Researcher: The target is a bacterial thiamine pyrophosphate enzyme N-terminal TPP-binding domain-containing protein, with this sequence: MKREVAAEIVDSLKEAGVDFVATLTEANLHDLVIALGEDPAIHHVPVTREEEGIGVCAGAYLGGKKPAMVMMNAGFLLSANAIATVCIHPGIPVLMLIGHSGGVGEENAGHATVGALTEPVLQAMHIVYEKVGRFEEIRPAVRDSQTLARSSRRPTAIVLNKQALR

The starting binder is a 120-residue nanobody: EVQLVESGGGVVQPGGSLRLSCAASGFSVSDSTMSWVRQAPGKGPEWVSSILVDLGLILYADSVKGRFTISRDNSKNTLYLQMNSLRPEDTALYYCAKEDFSSSGFDSYSSQGTLVTVSS

This is the structural model for those sequences.
Amino acid sequence: MKREVAAEIVDSLKEAGVDFVATLTEANLHDLVIALGEDPAIHHVPVTREEEGIGVCAGAYLGGKKPAMVMMNAGFLLSANAIATVCIHPGIPVLMLIGHSGGVGEENAGHATVGALTEPVLQAMHIVYEKVGRFEEIRPAVRDSQTLARSSRRPTAIVLNKQALR
Amino acid sequence: EVQLVESGGGVVQPGGSLRLSCAASGFSVSDSTMSWVRQAPGKGPEWVSSILVDLGLILYADSVKGRFTISRDNSKNTLYLQMNSLRPEDTALYYCAKEDFSSSGFDSYSSQGTLVTVSS
Repeated sequence: MKREVAAEIVDSLKEAGVDFVATLTEANLHDLVIALGEDPAIHHVPVTREEEGIGVCAGAYLGGKKPAMVMMNAGFLLSANAIATVCIHPGIPVLMLIGHSGGVGEENAGHATVGALTEPVLQAMHIVYEKVGRFEEIRPAVRDSQTLARSSRRPTAIVLNKQALR
Repeated sequence: EVQLVESGGGVVQPGGSLRLSCAASGFSVSDSTMSWVRQAPGKGPEWVSSILVDLGLILYADSVKGRFTISRDNSKNTLYLQMNSLRPEDTALYYCAKEDFSSSGFDSYSSQGTLVTVSS
């Protein structure tokens, strides 16, 4: 992910009122994690597992924060049960930024499965999401997804096309 | 030592049916996300269907919805794919996989594959 893309994501999160972000330390999201850690307006909590991040975001919301979770699509799939039980069932809005890998051109069968499952799982969980593949789409997607999450009291997602935003 | 052994491939006419089986050892199919994946000659792998360990979700690729049914028999530790209304574009090497998602990526254990040919 380019530094200017990471900076635009962080600025968009702040503009949308997000003040708490959980992240996994992940090479694919490295520049974004660094930008979040350097921004004094965001309480950044690095976690070792994505489902732990979902839990701390839910706690932050109950404590009056406006949380977002940053993860890769494999981490989203790992966290599906936590998202359903911790966020969806009790009506907790968490904006999820999901880096997407395993798309078109993937040679590894397991990566192809992870890439192919991301949207079907979001749909089956009835999570409203937007796919972002262009720089100019970042800010309106973050704004609209955060607005929807808070008004509906449900998690929402942004699926970041990592290949297009490199 | 995870092992997956598939069977049930063969040659079938368009509109026909086949049932694929995938016998697992070294783990329980009920405790894992299990998938069917296919690979047509000269193409990359294509996800077909999964049973997710979390939430009990059963999911299908759009290209097979309504025609294919994934299931498992926990007493036999076996995964199945019932394929109905087969089409020539379903011709591929089919294999089953145990998916182990992680925060840094994933691990996938797959069978060798069984060939399904749909041809008149």

How does it sit on the target?

Modeller: Mostly against helices. All the structures and binding effects here come from computation rather than measurement. Numbering runs sequentially along each chain, not by an antibody scheme.

In the binder's framework, P45 rests on target A109 and A112, Y95 on target A109, and W47 on target T113, A116, L117 and P120. In and around CDR2, D54 meets target N81, L55 covers target A80, A84 and M125, L57 touches target A124, and L59 lies on target L117, P120 and V121. From CDR3, E99 reaches target T113, F101 meets target L77, L78 and V114, and F106 sits on target G110 and V114. Each design is made from the best one so far, the template, and compared with it.

Researcher: Does combining D54→I, L57→I and S103→G in the binder favour binding or disfavour it?

Modeller: It strongly disfavours predicted binding. In the template, D54 and L57 contact target N81 and A124, while S103 in CDR3 grazes target L24, E26, T48, E50 and L78. The variant cannot be placed reliably. Branching close to the backbone in CDR2 or extra flexibility in CDR3 could be responsible, but the effects cannot be separated.

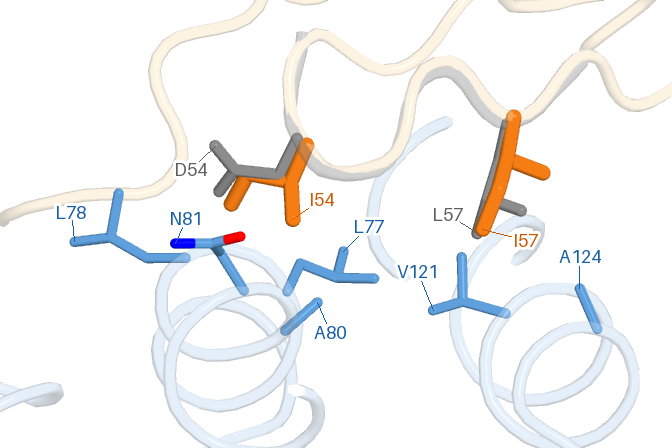
Binder D54→I and L57→I, with old side chains gray, new ones orange, and target residues including N81 and A124 blue. Only one of the repeated predictions is pictured each time, with dashes for its possible hydrogen bonds; the text goes by what most predictions agree on, which may be fewer bonds.

Researcher: How does S35→Q with S104→K change affinity?

Modeller: It is predicted to lower it sharply. Binder S35, just after CDR1, brushes target T113, and S104 in CDR3 has no lasting contact. No dependable binding arrangement emerges for the variant. Glutamine may be too long for the space at 35, though the lysine could also contribute.

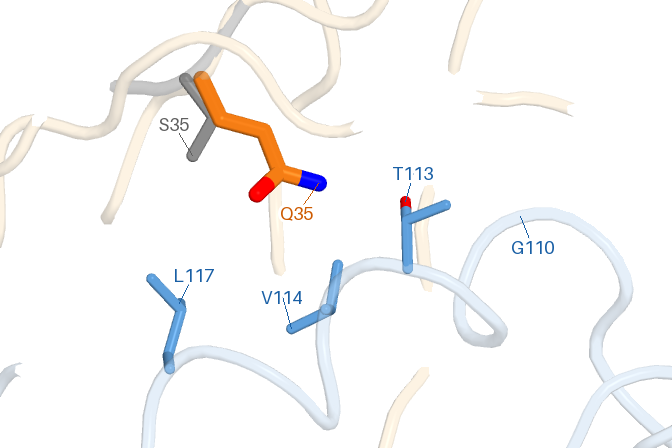
Binder S35→Q with target G110, T113, V114 and L117.

Researcher: Is S102→W harmful or helpful?

Modeller: Very harmful, according to the prediction. This CDR3 serine lightly touches target A74 and L78, and with tryptophan the binder's placement becomes uncertain. I infer that there is too little room for an indole ring. A light contact need not mean there is a cavity to fill.

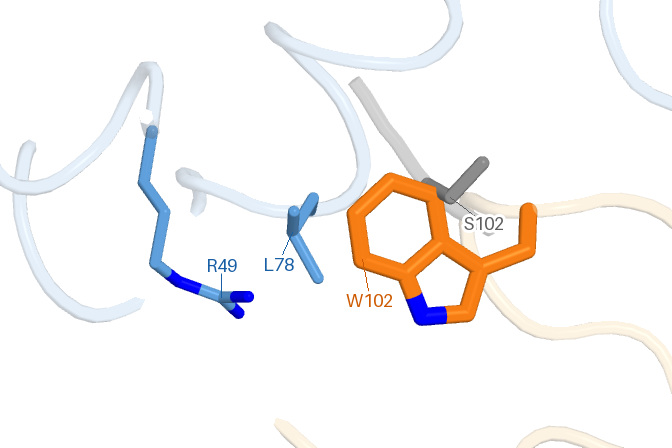
Binder S102→W, laid onto the template's pose, with target R49 and L78.

Researcher: Is S102→T expected to increase affinity?

Modeller: Yes, an increase is expected. Where serine skims target A74 and L78, threonine skims target E50 and L78. It keeps the hydroxyl and adds just a methyl group, which may suit the neighbouring leucine or steady the loop, although such faint contacts don't settle the reason. T102 joins the template.

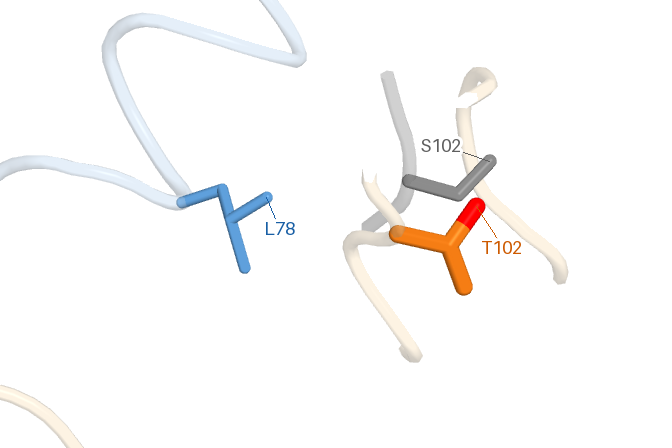
Binder S102→T beside target L78.

Researcher: Is the S30→R variant likely to gain or lose affinity?

Modeller: Likely neither, as predicted affinity holds. Neither serine nor arginine at this CDR1 position keeps contact with the target, so the added charge presumably finds no partner. The template keeps S30.

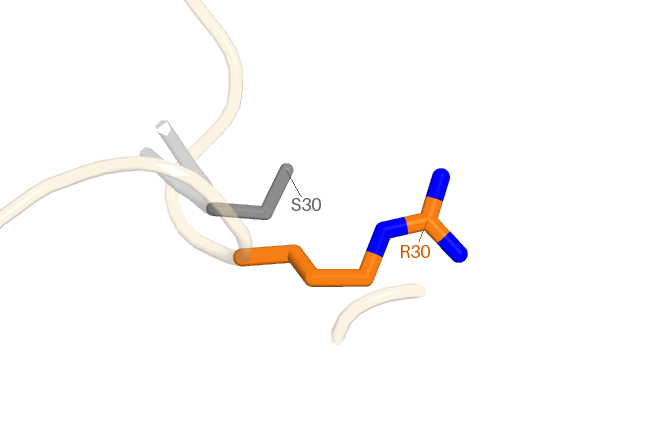
Binder S30→R, with no target residue near enough to draw.

Researcher: Does S30→R together with T33→N and T102→D gain or lose affinity against the template?

Modeller: Neither, since computed affinity is about the same. Binder positions 30 and 33 in CDR1 have no stable target contact before or after. Aspartate at 102 gives up threonine's light touch on target E50 and L78. Elsewhere, binder D54 loses its packing against target N81, and binder L55 against target M125. Those contacts seem dispensable in this setting, but the template stays as it is.

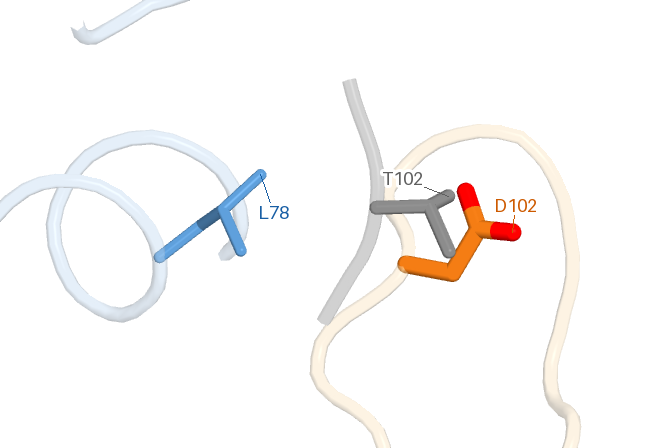
Binder T102→D beside target L78.

Researcher: Does T33→N alone favour binding or disfavour it?

Modeller: Neither, the prediction suggests. Neither side chain engages the target. The same two contacts, binder D54 with target N81 and binder L55 with target M125, disappear again, so position 33 may influence how CDR2 sits. The mutation is not carried forward.

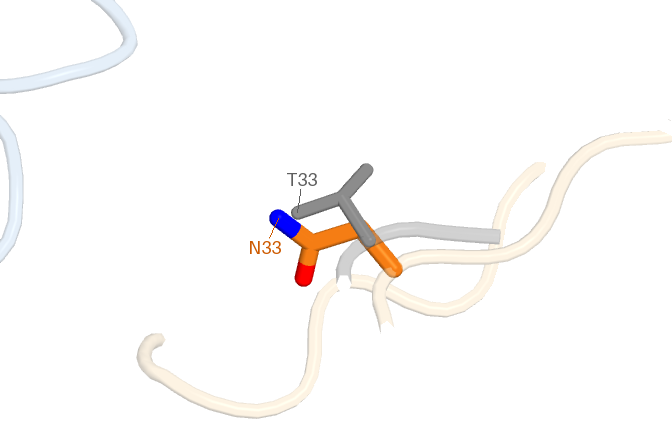
Binder T33→N, with no target residue within drawing range.

Researcher: How do L59→I and F106→W together change affinity?

Modeller: They lower the modelled affinity greatly. In this template, L59 lies on target P120 and V121, whereas isoleucine lies on target L117 and P120, and binder L52 picks up target V121. Tryptophan keeps the phenylalanine's contacts with target G110, H111 and V114 and adds a hydrogen bond to the backbone of G110. The contacts don't explain the loss. The larger ring could strain the fit, or the isoleucine could be at fault.

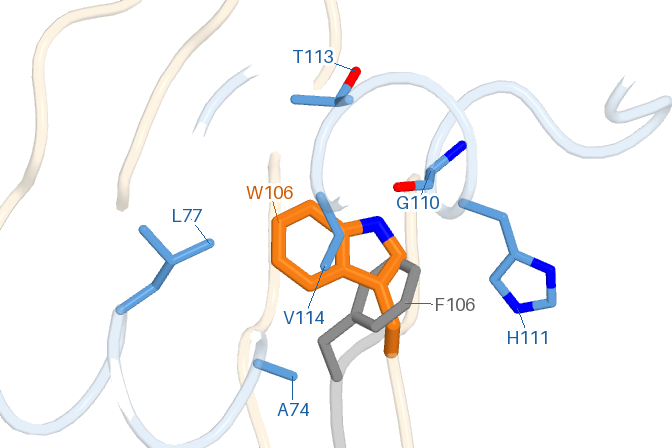
Binder F106→W among target residues including G110, H111 and V114.

Researcher: Is L55→T with F106→H harmful or helpful?

Modeller: Markedly harmful to predicted binding. Binder L55 spans target A80, N81, A84 and M125, but the shorter, more polar threonine reaches only the first two. Histidine retains the contacts with target G110, H111 and V114 and also hydrogen-bonds to the G110 backbone. Lost hydrophobic coverage at 55 is a plausible cause, though it isn't isolated. Again, a new hydrogen bond doesn't guarantee a better design.

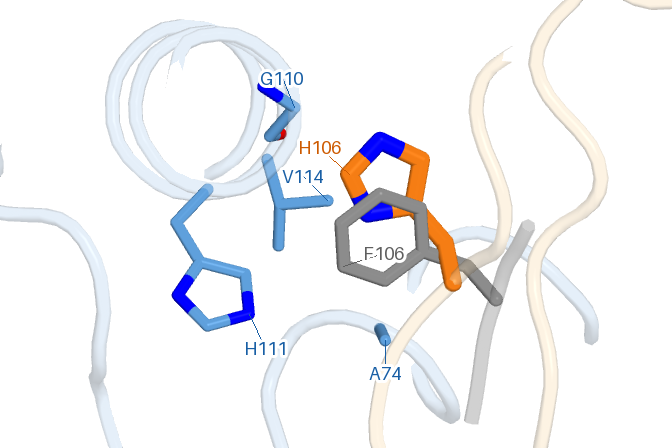
Binder F106→H with target A74, G110, H111 and V114.

Researcher: Are S28→T, L52→I and F106→A together expected to increase affinity?

Modeller: Yes, affinity is expected to rise. Position 28 in CDR1 makes no steady contact either way. In CDR2, L52 only grazes target L117 and V121, while isoleucine settles against L117. Alanine at 106 keeps target G110 but gives up target H111 and V114, and binder L55 loses target M125. So the aromatic ring isn't essential. Less bulk may let CDR3 sit more comfortably, but no single mutation can take the credit. All three enter the template.

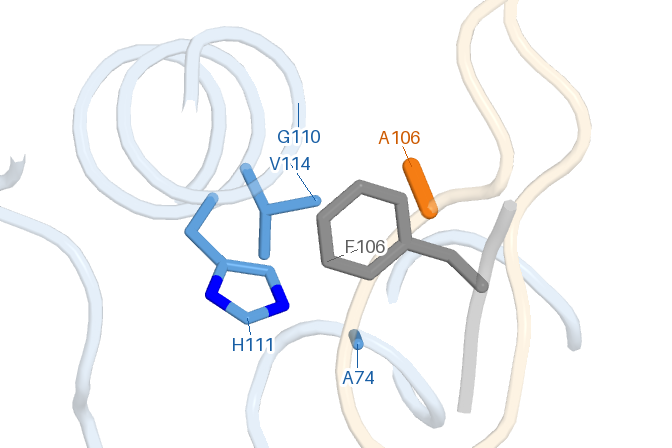
Binder F106→A with target A74, G110, H111 and V114.

Researcher: Assess whether L55→Y with S103→A is likely to gain or lose affinity.

Modeller: It is predicted to lose a great deal. Binder L55 now contacts target A80 and N81, and tyrosine keeps only A80. Binder S103 rests on target L24 and hydrogen-bonds to target E50, while alanine, lacking the hydroxyl, keeps only L24. Binder P45 also loses target A112. Either an ill-fitting ring or the missing hydrogen bond might account for the drop.

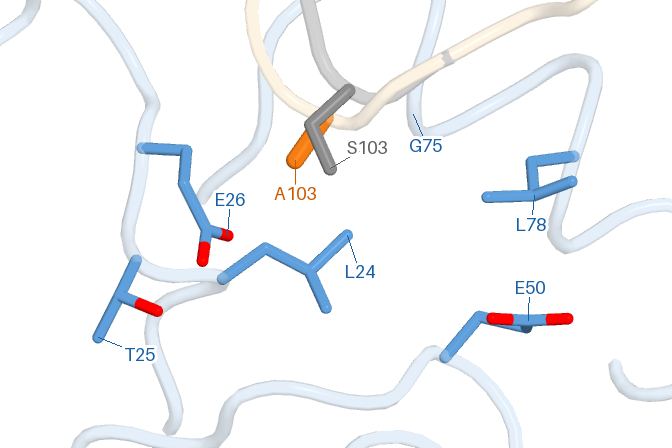
Binder S103→A among target residues including L24, E26, E50 and L78.

Researcher: Explain whether D54→N with S108→L gains or loses affinity.

Modeller: It loses heavily in the prediction. In this template, D54 only brushes target N81, and S108, late in CDR3, only brushes target G110. Asparagine sits more closely against N81, and leucine covers target A109 and G110, while binder P45 loses target A112. The closer local packing doesn't explain the result, though the leucine might push the framework away from that helix.

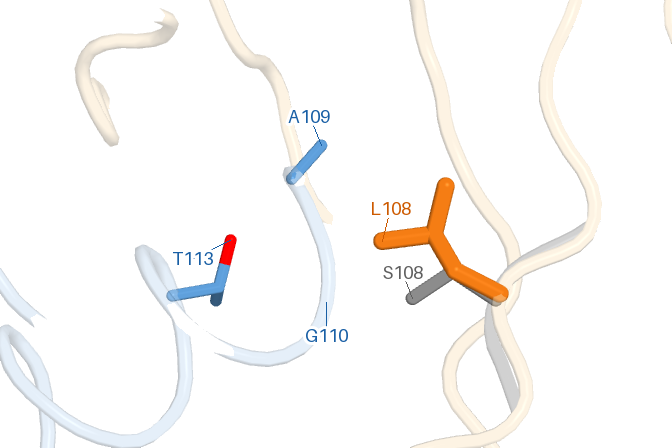
Binder S108→L with target A109, G110 and T113.

Researcher: Does G105→F favour binding or disfavour it?

Modeller: It strongly disfavours modelled binding. This CDR3 glycine lies just within reach of target A74, H111 and V114. Phenylalanine presses on H111, but binder P45, L59 and S103 lose their packing against target A112, V121 and L24, respectively. Such scattered losses suggest that the ring shifts the whole binder, or that the loop needs glycine's backbone freedom.

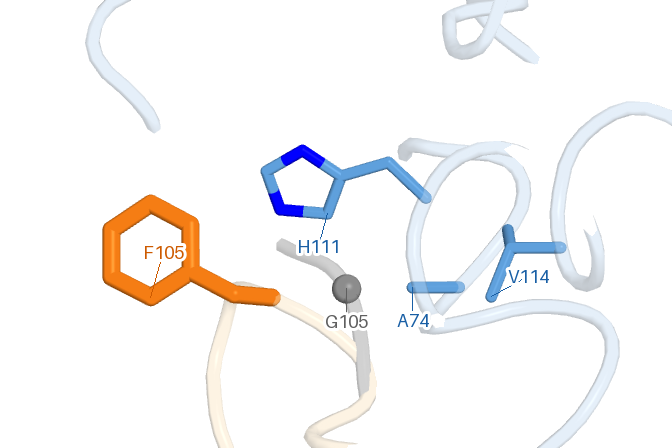
Binder G105→F with target A74, H111 and V114.

Researcher: How does L57→R change affinity?

Modeller: A steep fall is predicted. Leucine rests on target A124, and with arginine the binder has no reliable placement. A small, nonpolar patch of helix probably offers nothing to compensate a long, charged side chain.

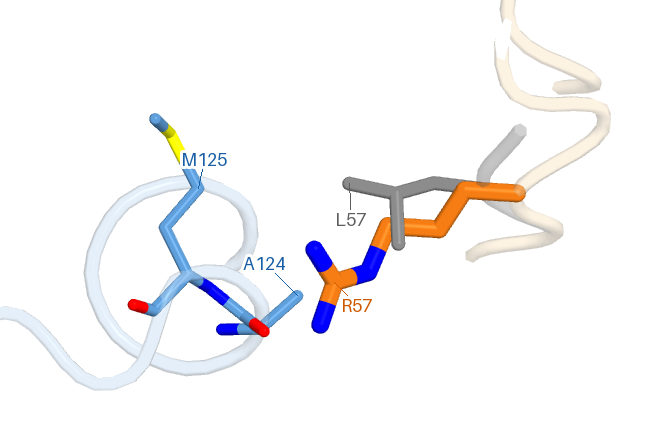
Binder L57→R, laid onto the template's pose, with target A124 and M125.

Researcher: Is S35→Y harmful or helpful?

Modeller: Severely harmful, as computed. Serine just reaches target T113, whereas the tyrosine variant yields no trustworthy complex. Along with the earlier glutamine design, this single mutation suggests that there is little room between binder position 35 and the target helix.

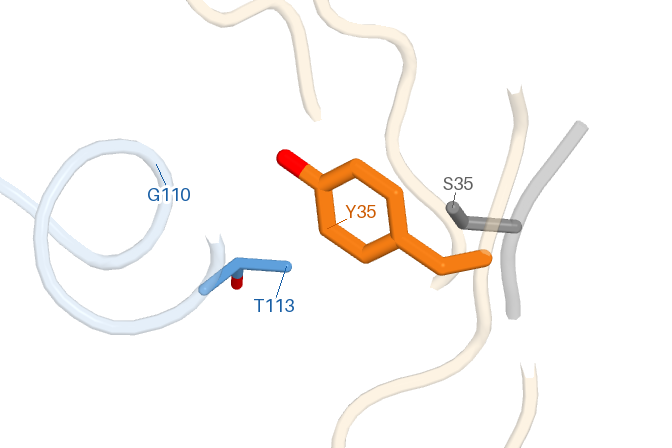
Binder S35→Y with target G110 and T113.

Researcher: Is I52→L with S103→N expected to increase affinity?

Modeller: Yes, a gain is expected. Leucine at 52 contacts target L117, as isoleucine does. Asparagine at 103 gives up serine's contact with target L24 and its hydrogen bond to target E50, and only grazes target H111. Meanwhile, binder L55 regains target A84 and M125, and binder A106 no longer sits against target G110. The binder may be resettling in favour of hydrophobic packing by CDR2, though I can't assign that to either mutation. This becomes the template.

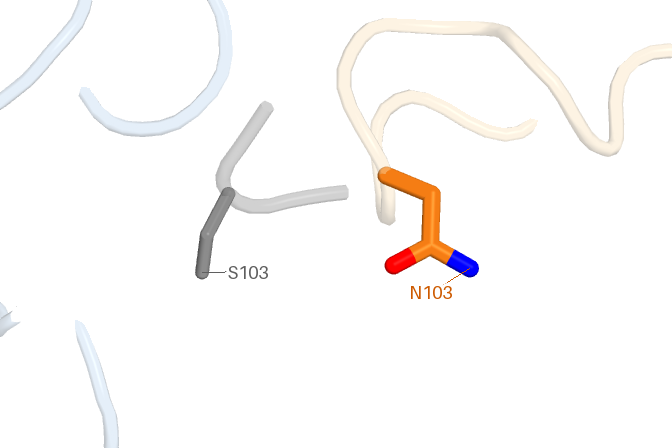
Binder S103→N, with the previous binder laid onto the new pose and no target residue close enough to draw.

Researcher: Is G105→L with A106→I likely to gain or lose affinity?

Modeller: Likely to lose much of it, by the prediction. Binder G105 lightly touches target N108, G110, H111 and V114, and binder A106 skims target N108 and H111. Neither replacement holds a contact, and binder P45 loses target E106. The added bulk seems to displace this part of CDR3.

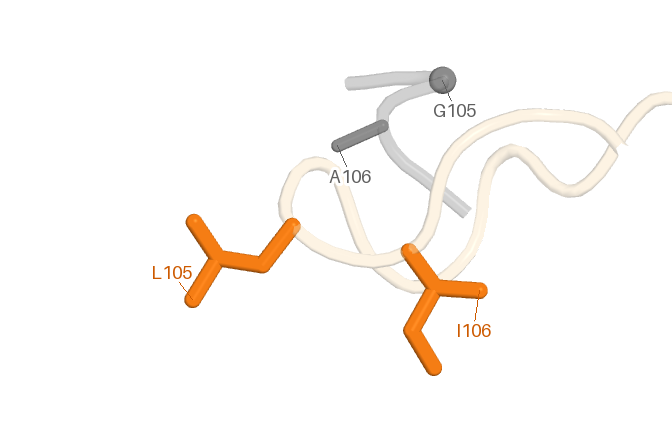
Binder G105→L and A106→I, with the previous binder laid onto the new pose and no target residue close enough to draw.

Researcher: Does the design with L55→Q, T102→I and G105→E gain or lose affinity?

Modeller: It suffers a large predicted loss. In the template, L55 covers target A80, N81, A84 and M125, T102 rests on target L78, and G105 skims target N108, G110, H111 and V114. The variant can't be positioned with confidence. It puts an amide on a mostly nonpolar patch, removes a hydroxyl and replaces glycine with a charged residue, and any of these could matter.

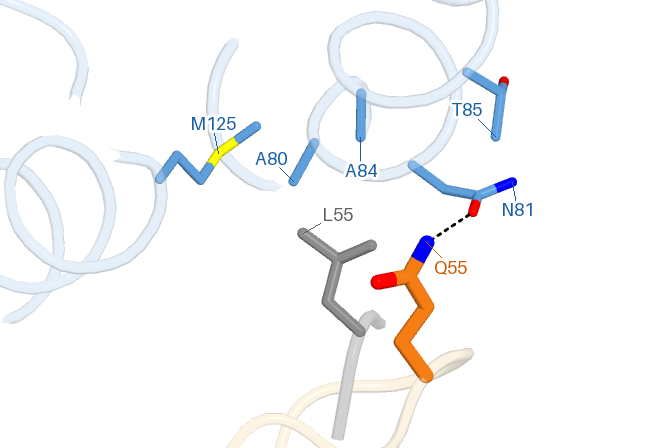
Binder L55→Q with target A80, N81, A84, T85 and M125.

Researcher: Which design is best overall?

Modeller: The one carrying S28→T, S102→T, S103→N and F106→A, with leucine back at 52. Its predicted binding is far better than the starting design's, and its interface is modelled with confidence. Its sequence is: EVQLVESGGGVVQPGGSLRLSCAASGFTVSDSTMSWVRQAPGKGPEWVSSILVDLGLILYADSVKGRFTISRDNSKNTLYLQMNSLRPEDTALYYCAKEDFTNSGADSYSSQGTLVTVSS

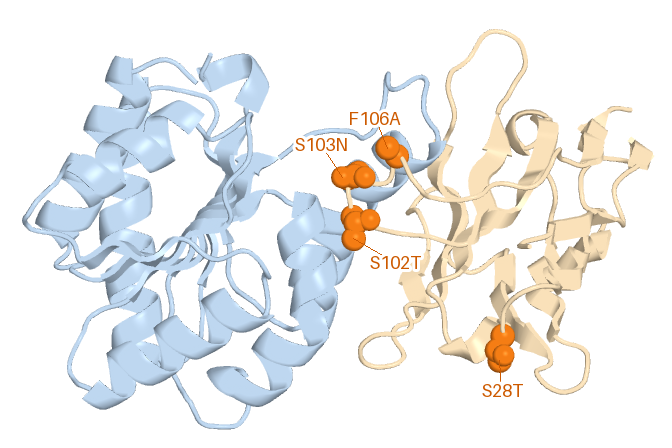
The whole final complex, with the target pale blue, the binder pale orange and side chains that differ from the start as orange spheres.

Researcher: What does this target want from a binder?

Modeller: The predictions favour a largely hydrophobic face laid across its helices. Binder W47 covers target T113, A116, L117 and P120, and binder F101 covers target L77, L78, V114 and L117. Binder P45, Y95 and E99 line the target's stretch from E106 to T113. None of these is varied, so their importance is inferred from contacts.

Binder leucines 52, 55, 57 and 59 supply much of the rest, with D54 beside target N81. Arginine at 57 is strongly disfavoured on its own. Every design replacing binder D54, L55 or L59 also fares badly, though always with other mutations present.

Around that face, the predictions favour small side chains on the binder: serine at 35, threonine at 102, glycine at 105 and, less certainly, alanine at 106. Positions 30 and 33 tolerate the changes tried. Above all, the predictions argue against large rings at 35, 102 and 105, and against valuing an extra contact or hydrogen bond above the fit of the whole interface.